# Side-chain swaps in a minibinder against prolyl endopeptidase

The target was prolyl endopeptidase.

Target sequence: MIFRVARHTSNIEKLSHFYTSILCFEVLGSFKNHDNYDGVFLGKRNENWHLEFTQSNEASKAVFDDDDILVFYPNSQSEYDQILENLKKHQVPILEPKNPYWKANGICFEDCDRHKIIVSHLKI

Starting binder: NPKLTRSEKVRLVRGLFLFNAEQGLLSEEEIRKGEDPSFLASLLDKDEEKVIQPYKENVWKVSIENEKGEEFSRVIRAEEIPKIPQ

The predicted pose of the binder on its target:
Amino acid sequence: MIFRVARHTSNIEKLSHFYTSILCFEVLGSFKNHDNYDGVFLGKRNENWHLEFTQSNEASKAVFDDDDILVFYPNSQSEYDQILENLKKHQVPILEPKNPYWKANGICFEDCDRHKIIVSHLKI
Amino acid sequence: NPKLTRSEKVRLVRGLFLFNAEQGLLSEEEIRKGEDPSFLASLLDKDEEKVIQPYKENVWKVSIENEKGEEFSRVIRAEEIPKIPQ
Repeated sequence: MIFRVARHTSNIEKLSHFYTSILCFEVLGSFKNHDNYDGVFLGKRNENWHLEFTQSNEASKAVFDDDDILVFYPNSQSEYDQILENLKKHQVPILEPKNPYWKANGICFEDCDRHKIIVSHLKI
Repeated sequence: NPKLTRSEKVRLVRGLFLFNAEQGLLSEEEIRKGEDPSFLASLLDKDEEKVIQPYKENVWKVSIENEKGEEFSRVIRAEEIPKIPQ
């Protein structure tokens, strides 16, 4: 099964920079003026999933609950350690997860739109 | 780009069309055009420097603007270029 998460944002470039710089995601592709939307596809090569962020002339109205989370499971200790180093390097605040399960089972932070992200060591 | 053959450049443009088709960004006519090497070469010949841009070492950004003024791009790594059958 192929999986895509699509979100409307007011700033594609800021989100793209965040996910590429922190999570080491790649820009897989993009489009401009497709039915009056700009978009970017972010993810990892050879995966069956990716993120899509779109931008139009309307501002995003998204408001996220602290339990609205994205959970990413690095496949290796080196990938996990690189993300921790990137969080520190870019001074991204580490947050207390609302669901206490994640307190011992991952690292919580948020993207530029304040969507919560968990990076979890549980699949290394 | 001095490191790419013309066949590799055409296949980079095909790689963009294949990716766009997978994302549902193309009409059936556009999908069919993306299977025609002569059409892909014509897009490259119009403005190769705009169509294929260096992105990082051994990584290219491939960009096409269609007749509606919609622009599509894909970032393609050297190992993702399909091997040349000829």

All structures and effects on binding described here were computed predictions, and none was measured.

Step 1. Glu80→Ala removed an acid in the binder's fourth helix that had formed a salt bridge with target Arg45. The swap was expected to hurt binding, and the starting design remained the running best. Alanine made no lasting contact with the target, so the lost charge pair was the likely cost.

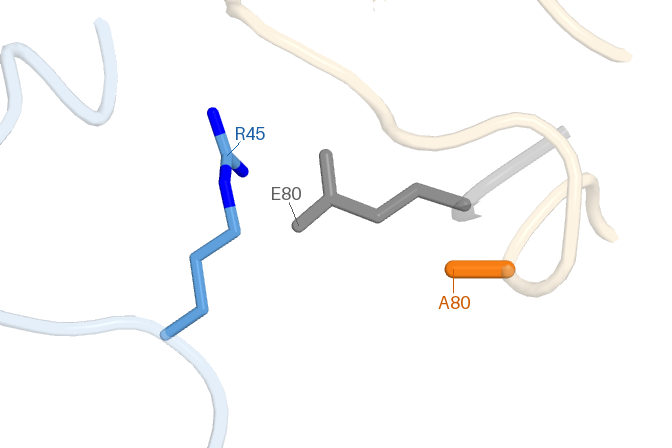
Glu80→Ala beside target Arg45, with the old side chain gray, the new one orange and the target blue. The close-ups each come from a single predicted structure, whose polar contacts are dashed; the description keeps to bonds found in a majority of the models.

Step 2. Arg77→Tyr changed a residue in the binder's third strand that had formed a salt bridge with target Glu26 and rested against target Arg45. It was expected to make little difference and was not kept. Tyrosine hydrogen-bonded to Glu26 and still lay against Arg45, which gained a salt bridge with binder Glu79. These contacts may have offset the old bridge and the hydrogen bonds lost at binder Arg74 and Val75.

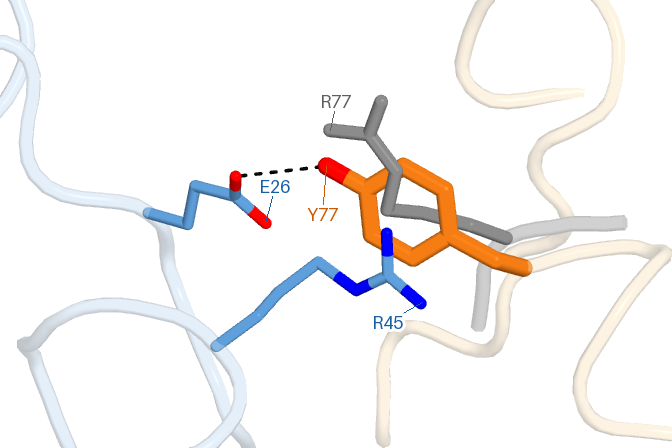
Arg77→Tyr with target Glu26 and Arg45.

Step 3. Glu80→Tyr put an aromatic ring in place of the acid paired with target Arg45. This was expected to hurt, and glutamate stayed. The variant could not be placed reliably on the target, leaving its contacts unknown. Since neither a small nor a large neutral residue had matched glutamate, the charge probably mattered.

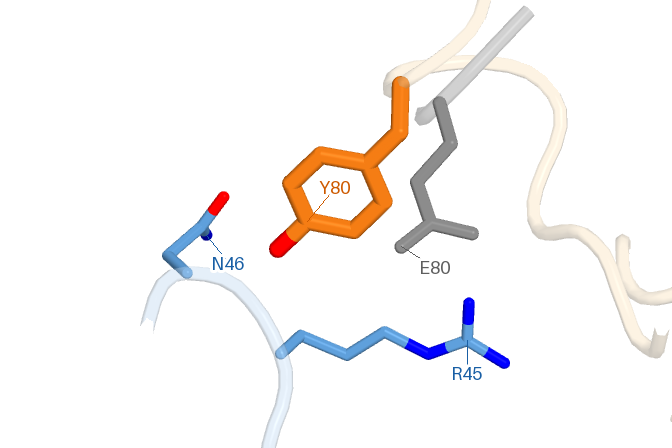
Glu80→Tyr laid onto the earlier design's pose, with target Arg45 and Asn46.

Step 4. Phe72→Tyr added a hydroxyl to a third-strand ring that lay against target Phe31 and His34. Predicted binding was essentially unchanged, so the running best stood. Tyrosine kept both contacts and added a hydrogen bond to His34, which may only have repaid the cost of taking the hydroxyl out of water.

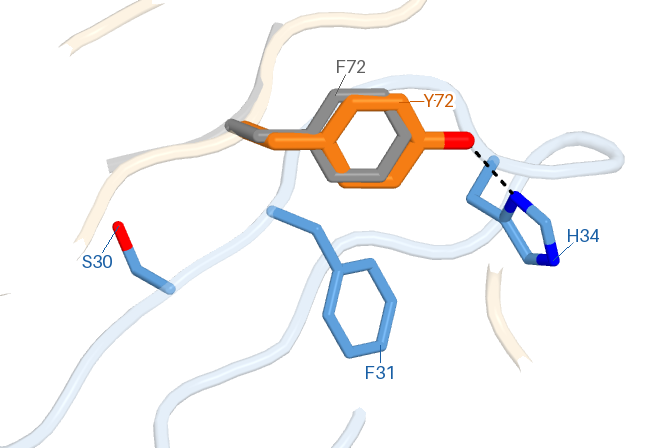
Phe72→Tyr with target Ser30, Phe31 and His34.

Step 5. Val75→Tyr enlarged a third-strand residue that had touched target Val27 and made a backbone hydrogen bond to target Arg45. The swap was expected to help greatly, and the variant became the running best. Tyrosine preserved those contacts, reached target Gly29 and gained a backbone-to-backbone hydrogen bond with target Leu28. Glycine leaves open space on the face of a strand, and the ring probably covered that space while securing the pairing between the two chains.

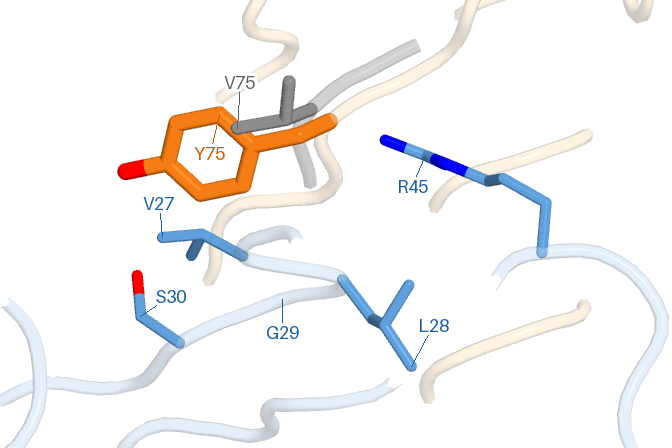
Val75→Tyr with target Val27, Leu28, Gly29, Ser30 and Arg45.

Step 6. Val10→Ile lengthened a side chain in the binder's first helix that had no regular contact with the target. It was expected to help and was carried forward with Tyr75. Isoleucine also stayed off the interface. Elsewhere, binder Leu25 gained a backbone hydrogen bond to target His34 and binder Glu71 settled against target Lys32, while binder Glu70 lost a hydrogen bond to the backbone of target Asp35. A small adjustment in the binder's own packing could have been responsible.

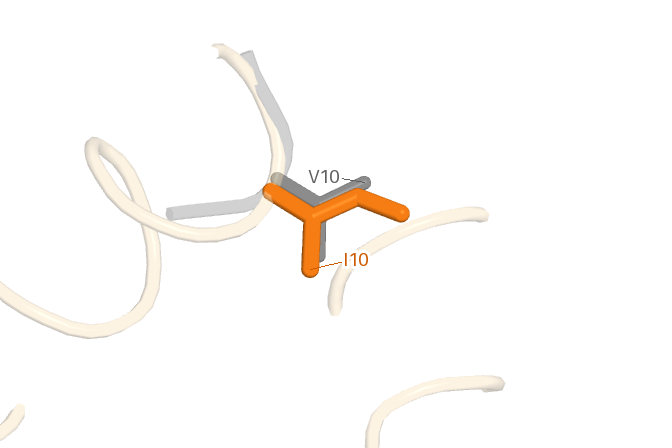
Val10→Ile, with no target residue near enough to draw.

Step 7. Pro2→Arg/Thr5→Ser/Ser38→Ala/Tyr75→Val combined three swaps off the interface with one at the tyrosine, which by then covered target Val27, Leu28 and Gly29. The set was expected to hurt badly and was discarded. Valine retained only the backbone hydrogen bond to target Arg45, losing both the packing and the backbone pairing with Leu28. This mirrored step 5 and made position 75 the likeliest cause, although the other swaps could have contributed.

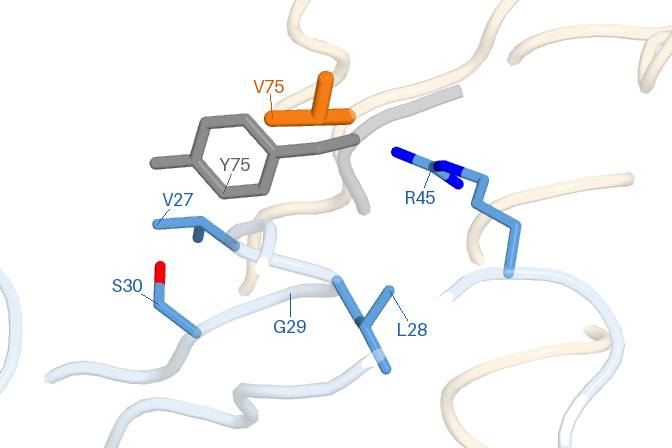
Tyr75→Val with target Val27, Leu28, Gly29, Ser30 and Arg45.

Step 8. Gln23→Ser shortened a first-helix residue that had hydrogen-bonded to target Arg4 and His50 and leaned on target Phe41. The change was expected to hurt, so glutamine was retained. Serine merely grazed Arg4 and Phe41, and binder Phe19 lost contact with target Leu28. Although serine can form hydrogen bonds, it was apparently too short to make the ones that the glutamine amide had made.

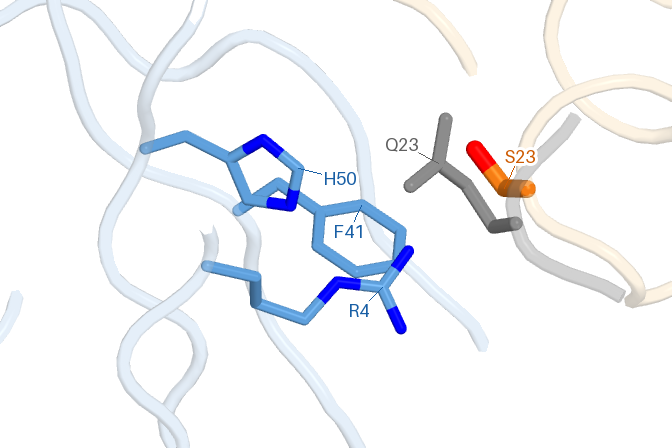
Gln23→Ser with target Arg4, Phe41 and His50.

Step 9. Asp36→Asn neutralized a binder loop residue that had no persistent partner on the target. It was expected neither to help nor to hurt, and the running best was left alone. Asparagine found no partner either, suggesting that this charge mattered little to recognition.

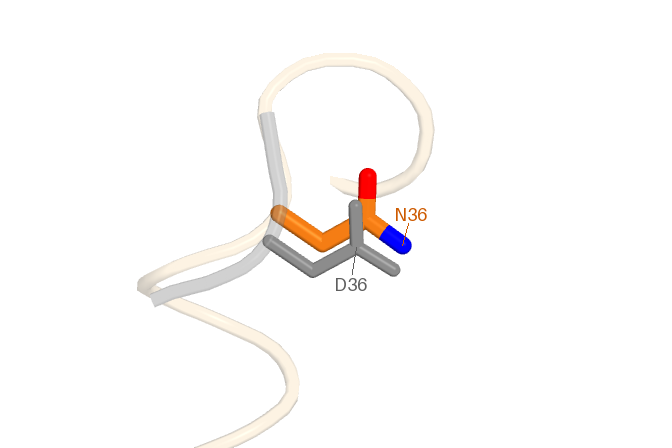
Asp36→Asn, with no target residue within drawing range.

Step 10. Glu71→Asp trimmed a methylene from a third-strand residue that both packed against target Lys32 and paired with its backbone. The shorter acid was expected to hurt and was not adopted. The backbone hydrogen bond survived, but the packing against Lys32 disappeared. With the charge unchanged, the likely reason was that aspartate lacked the length to lie alongside the lysine.

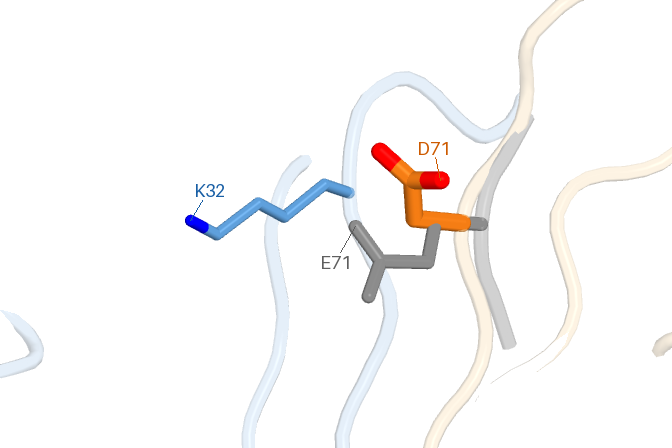
Glu71→Asp with target Lys32.

Step 11. Glu22→Gln/Leu25→Phe/Glu70→Gln/Tyr75→Ile altered four binder positions. Glu22 had no stable contact, Leu25 sat in a loop against target Phe31, His34 and Phe41, Glu70 touched target Asn33 and His34 near the like-charged Asp35, and Tyr75 covered target Val27 through Gly29. Together the swaps were expected to hurt severely, and none was kept. Ile75 held its backbone bonds but packed only against Val27, while Phe25 kept the aromatic neighbors without the backbone bond to His34. Binder Phe19 also drew away from target Leu28 and Gly29, and binder Gln23 lost its bond to target His50. These losses probably outweighed any relief of charge repulsion at position 70, but no single swap could be blamed.

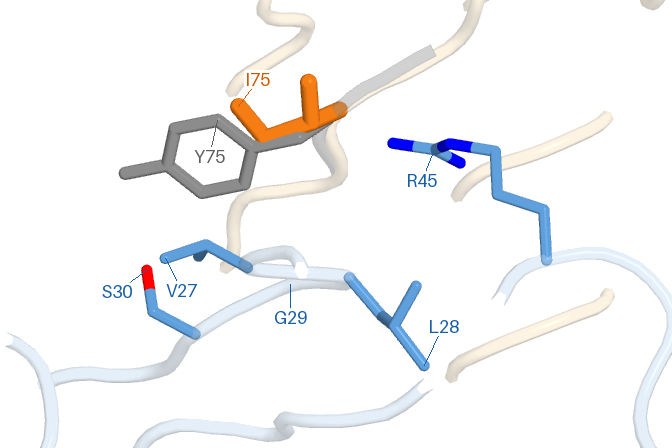
Tyr75→Ile with target Val27, Leu28, Gly29, Ser30 and Arg45.

Step 12. Leu25→Phe/Glu70→Ile/Ile76→Tyr/Glu80→Met replaced the leucine among the target's aromatic rings, the acid beside target Asn33 and His34, an isoleucine that brushed target Arg45, and the acid paired with that arginine. This combination was expected to hurt greatly and was set aside. Met80 touched Arg45 but could not form a salt bridge, whereas Ile70 and Tyr76 largely repeated the old contacts. As in step 11, position 25 lost its backbone bond to His34, and binder Gln23 its bond to target His50. Both sets contained Phe25, hinting that the ring crowded this patch, though it was not tested alone.

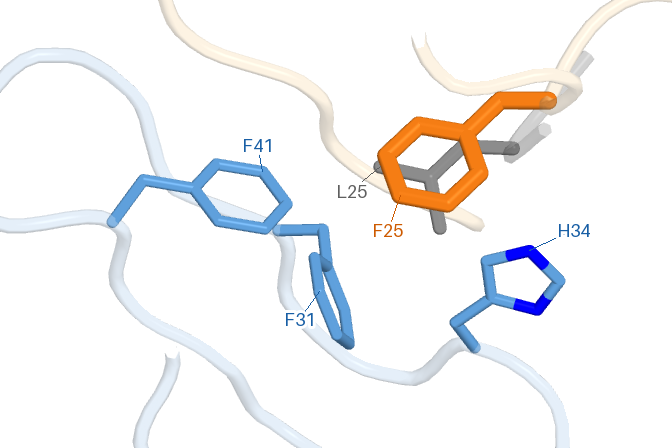
Leu25→Phe with target Phe31, His34 and Phe41.

Step 13. Glu71→Gln removed the charge from the residue lying along target Lys32 while preserving its length. No appreciable change in binding was expected, and glutamate stayed. Glutamine maintained both the backbone hydrogen bond and the packing. Taken with step 10, this suggested that reach mattered more than charge here, even next to a lysine.

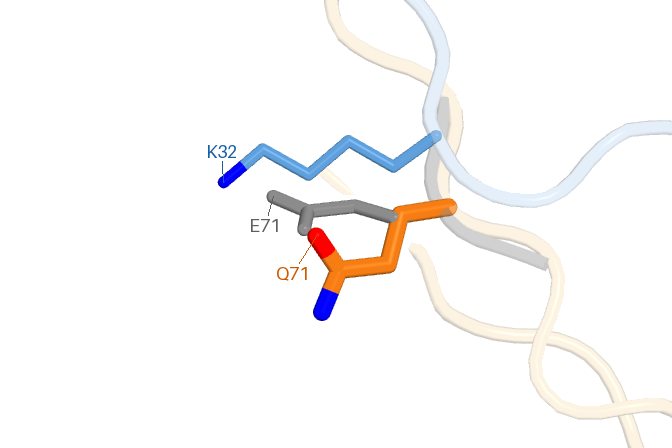
Glu71→Gln with target Lys32.

Step 14. Glu70→Thr/Ser73→Thr/Arg74→Asp/Tyr75→Met rewrote much of the binder's third strand. Glu70 had touched target Asn33 and His34, Ser73 had paired with the backbone of target Ser30, Arg74 had hydrogen-bonded to the backbone of target Leu28, and Tyr75 had covered target Val27 through Gly29. The group was expected to hurt and was dropped. Thr70 added a hydrogen bond to the Asn33 backbone and Thr73 preserved the pairing, but Asp74 lost the arginine's bond and Met75 kept only backbone interactions. The missing ring was a plausible cause, though its effect could not be separated from the others.

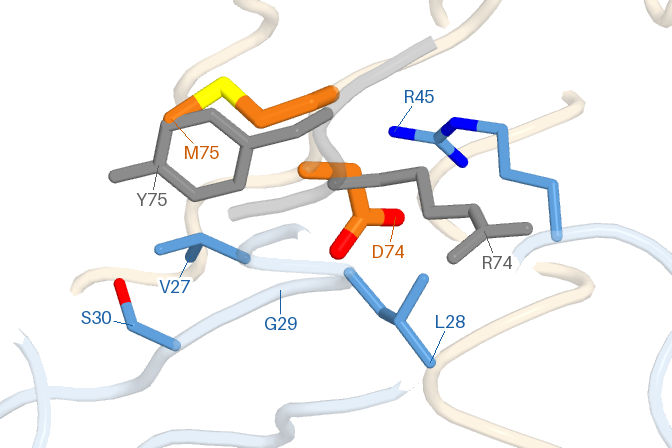
Tyr75→Met and Arg74→Asp with target Val27, Leu28, Gly29, Ser30 and Arg45.

Step 15. Gln23→Ala removed the amide that linked target Arg4 and His50 beside target Phe41. It was expected to hurt substantially, and the running best was unchanged. Alanine still touched Phe41 and made a backbone hydrogen bond to Arg4, but the side-chain bonds were gone. Binder Phe19, a helical turn away, also lost its contacts with target Leu28, Gly29 and Phe41. Glutamine therefore seemed to hold this part of the helix in position against the target.

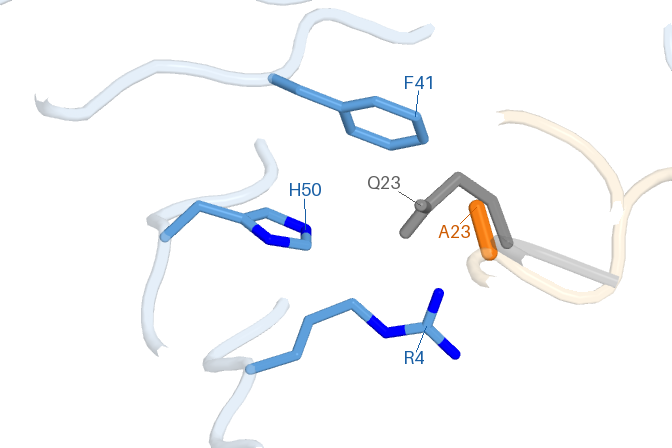
Gln23→Ala with target Arg4, Phe41 and His50.

Step 16. Ile76→Leu moved the branch point of a third-strand side chain that only skimmed target Arg45. The swap was expected to hurt and was not retained. Leucine's own contact was just as faint, but hydrogen bonds from binder Leu25 to target His34 and from binder Arg74 to target Leu28 vanished, as did the packing of binder Glu71 against target Lys32. Residues branched at the β-carbon favor strands, so isoleucine may have helped by supporting the binder's shape.

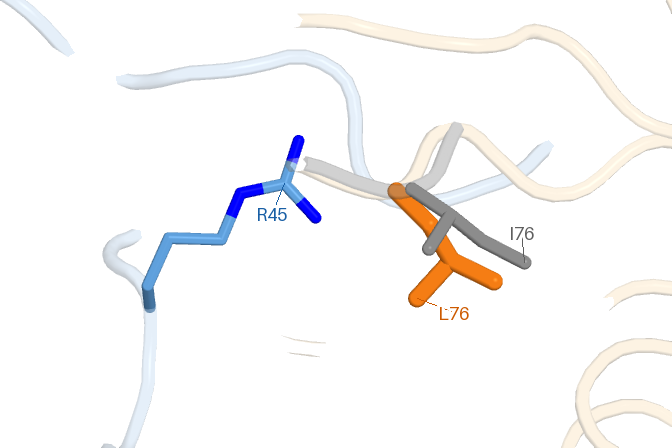
Ile76→Leu with target Arg45.

Step 17. Leu25→Ile/Glu70→Arg/Phe72→Arg/Tyr75→Lys changed three binder residues gathered around target His34, along with the tyrosine over target Val27 through Gly29. The set was expected to hurt heavily and was rejected. No dependable arrangement of the complex emerged, so new contacts could not be assigned. Exchanging two rings for flexible cations plausibly removed much of the packing, but the individual effects remained unresolved.

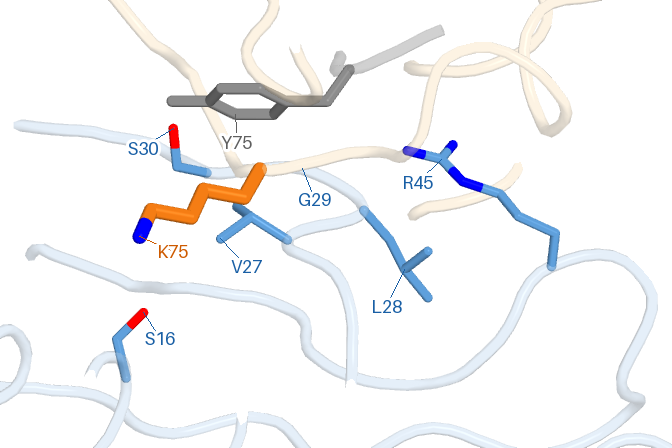
Tyr75→Lys laid onto the earlier design's pose, with target Ser16, Val27 through Ser30, and Arg45.

Step 18. Phe72→Tyr again added a hydroxyl to the ring against target Phe31 and His34, now in a binder carrying Ile10 and Tyr75. Here it was expected to hurt greatly, and phenylalanine stayed. Tyrosine touched Phe31 and hydrogen-bonded to His34 but no longer packed against the histidine. Binder Leu25 lost its backbone bond to His34, and binder Glu71 its packing against target Lys32. Both contacts had appeared in step 6, so the hydroxyl may have disturbed an arrangement that did not exist when the same swap proved neutral in step 4.

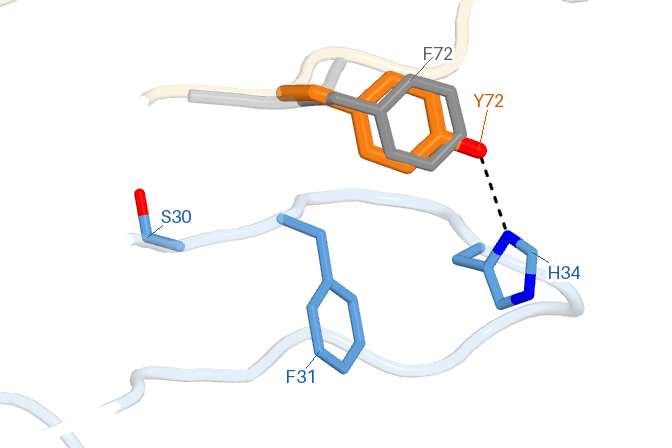
Phe72→Tyr with target Ser30, Phe31 and His34.

Step 19. Pro2→Arg/Lys33→Leu/Asp36→Asn/Ile64→Trp changed two binder loop positions, one in the second helix and one in the second strand, none in sustained contact with the target. The combination was expected to help and became the running best. The new residues also stayed off the interface, where the only difference was that binder Phe72 no longer touched target Phe31. The contacts did not explain the gain. Asp36→Asn had been neutral alone, and no individual swap could be credited.

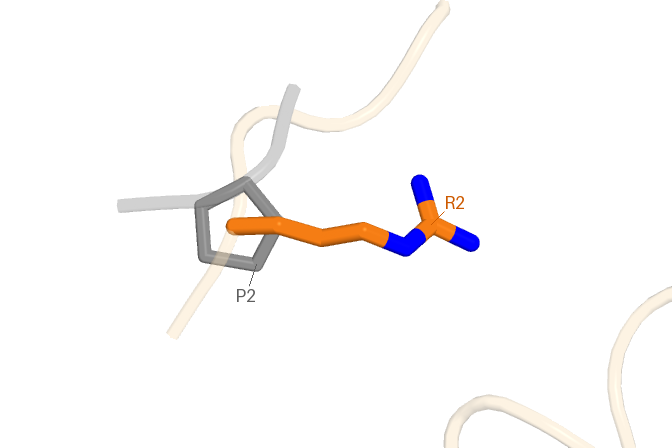
Pro2→Arg, with no target residue close enough to show.

The design from step 19 was the best overall, with predicted binding far better than that of the starting binder. It carried Pro2→Arg/Val10→Ile/Lys33→Leu/Asp36→Asn/Ile64→Trp/Val75→Tyr.

Final binder: NRKLTRSEKIRLVRGLFLFNAEQGLLSEEEIRLGENPSFLASLLDKDEEKVIQPYKENVWKVSWENEKGEEFSRYIRAEEIPKIPQ

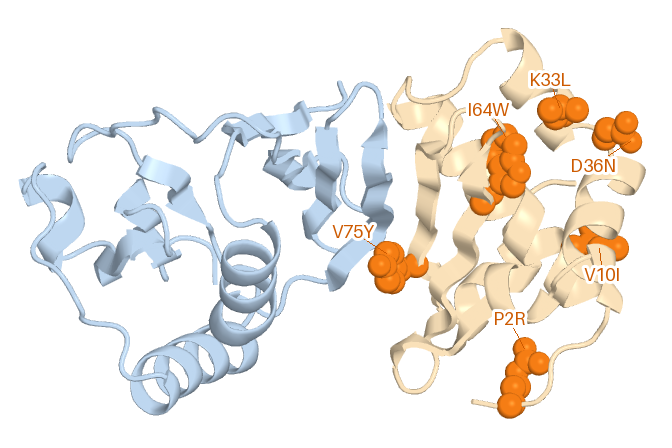
The final complex, with the target pale blue, the binder pale orange and the side chains that differ from the start as orange spheres.

For this target, the predictions favored a binder strand paired through positions 71, 73 and 75 with the backbone of target Lys32, Ser30 and Leu28. Along that strand they favored tyrosine at 75 to cover target Val27 and Gly29, phenylalanine at 72 against target His34, and a side chain as long as glutamate or glutamine at 71. Beside the strand, they favored glutamine at 23 to reach target Arg4 and His50, and an acid at 80 to pair with target Arg45. Binder Phe19 and Leu25 supplied hydrophobic packing around target Phe41 in the best design, and position 77 accepted arginine or tyrosine opposite target Glu26.

The predictions disfavored shortening binder residues 23 or 71, neutralizing 80, putting leucine at 76 and, once Ile10 and Tyr75 were present, adding a hydroxyl at 72. Every combination that replaced Tyr75 or Leu25 also fared worse. Positions off the interface offered further predicted gains when these side chains were left in place.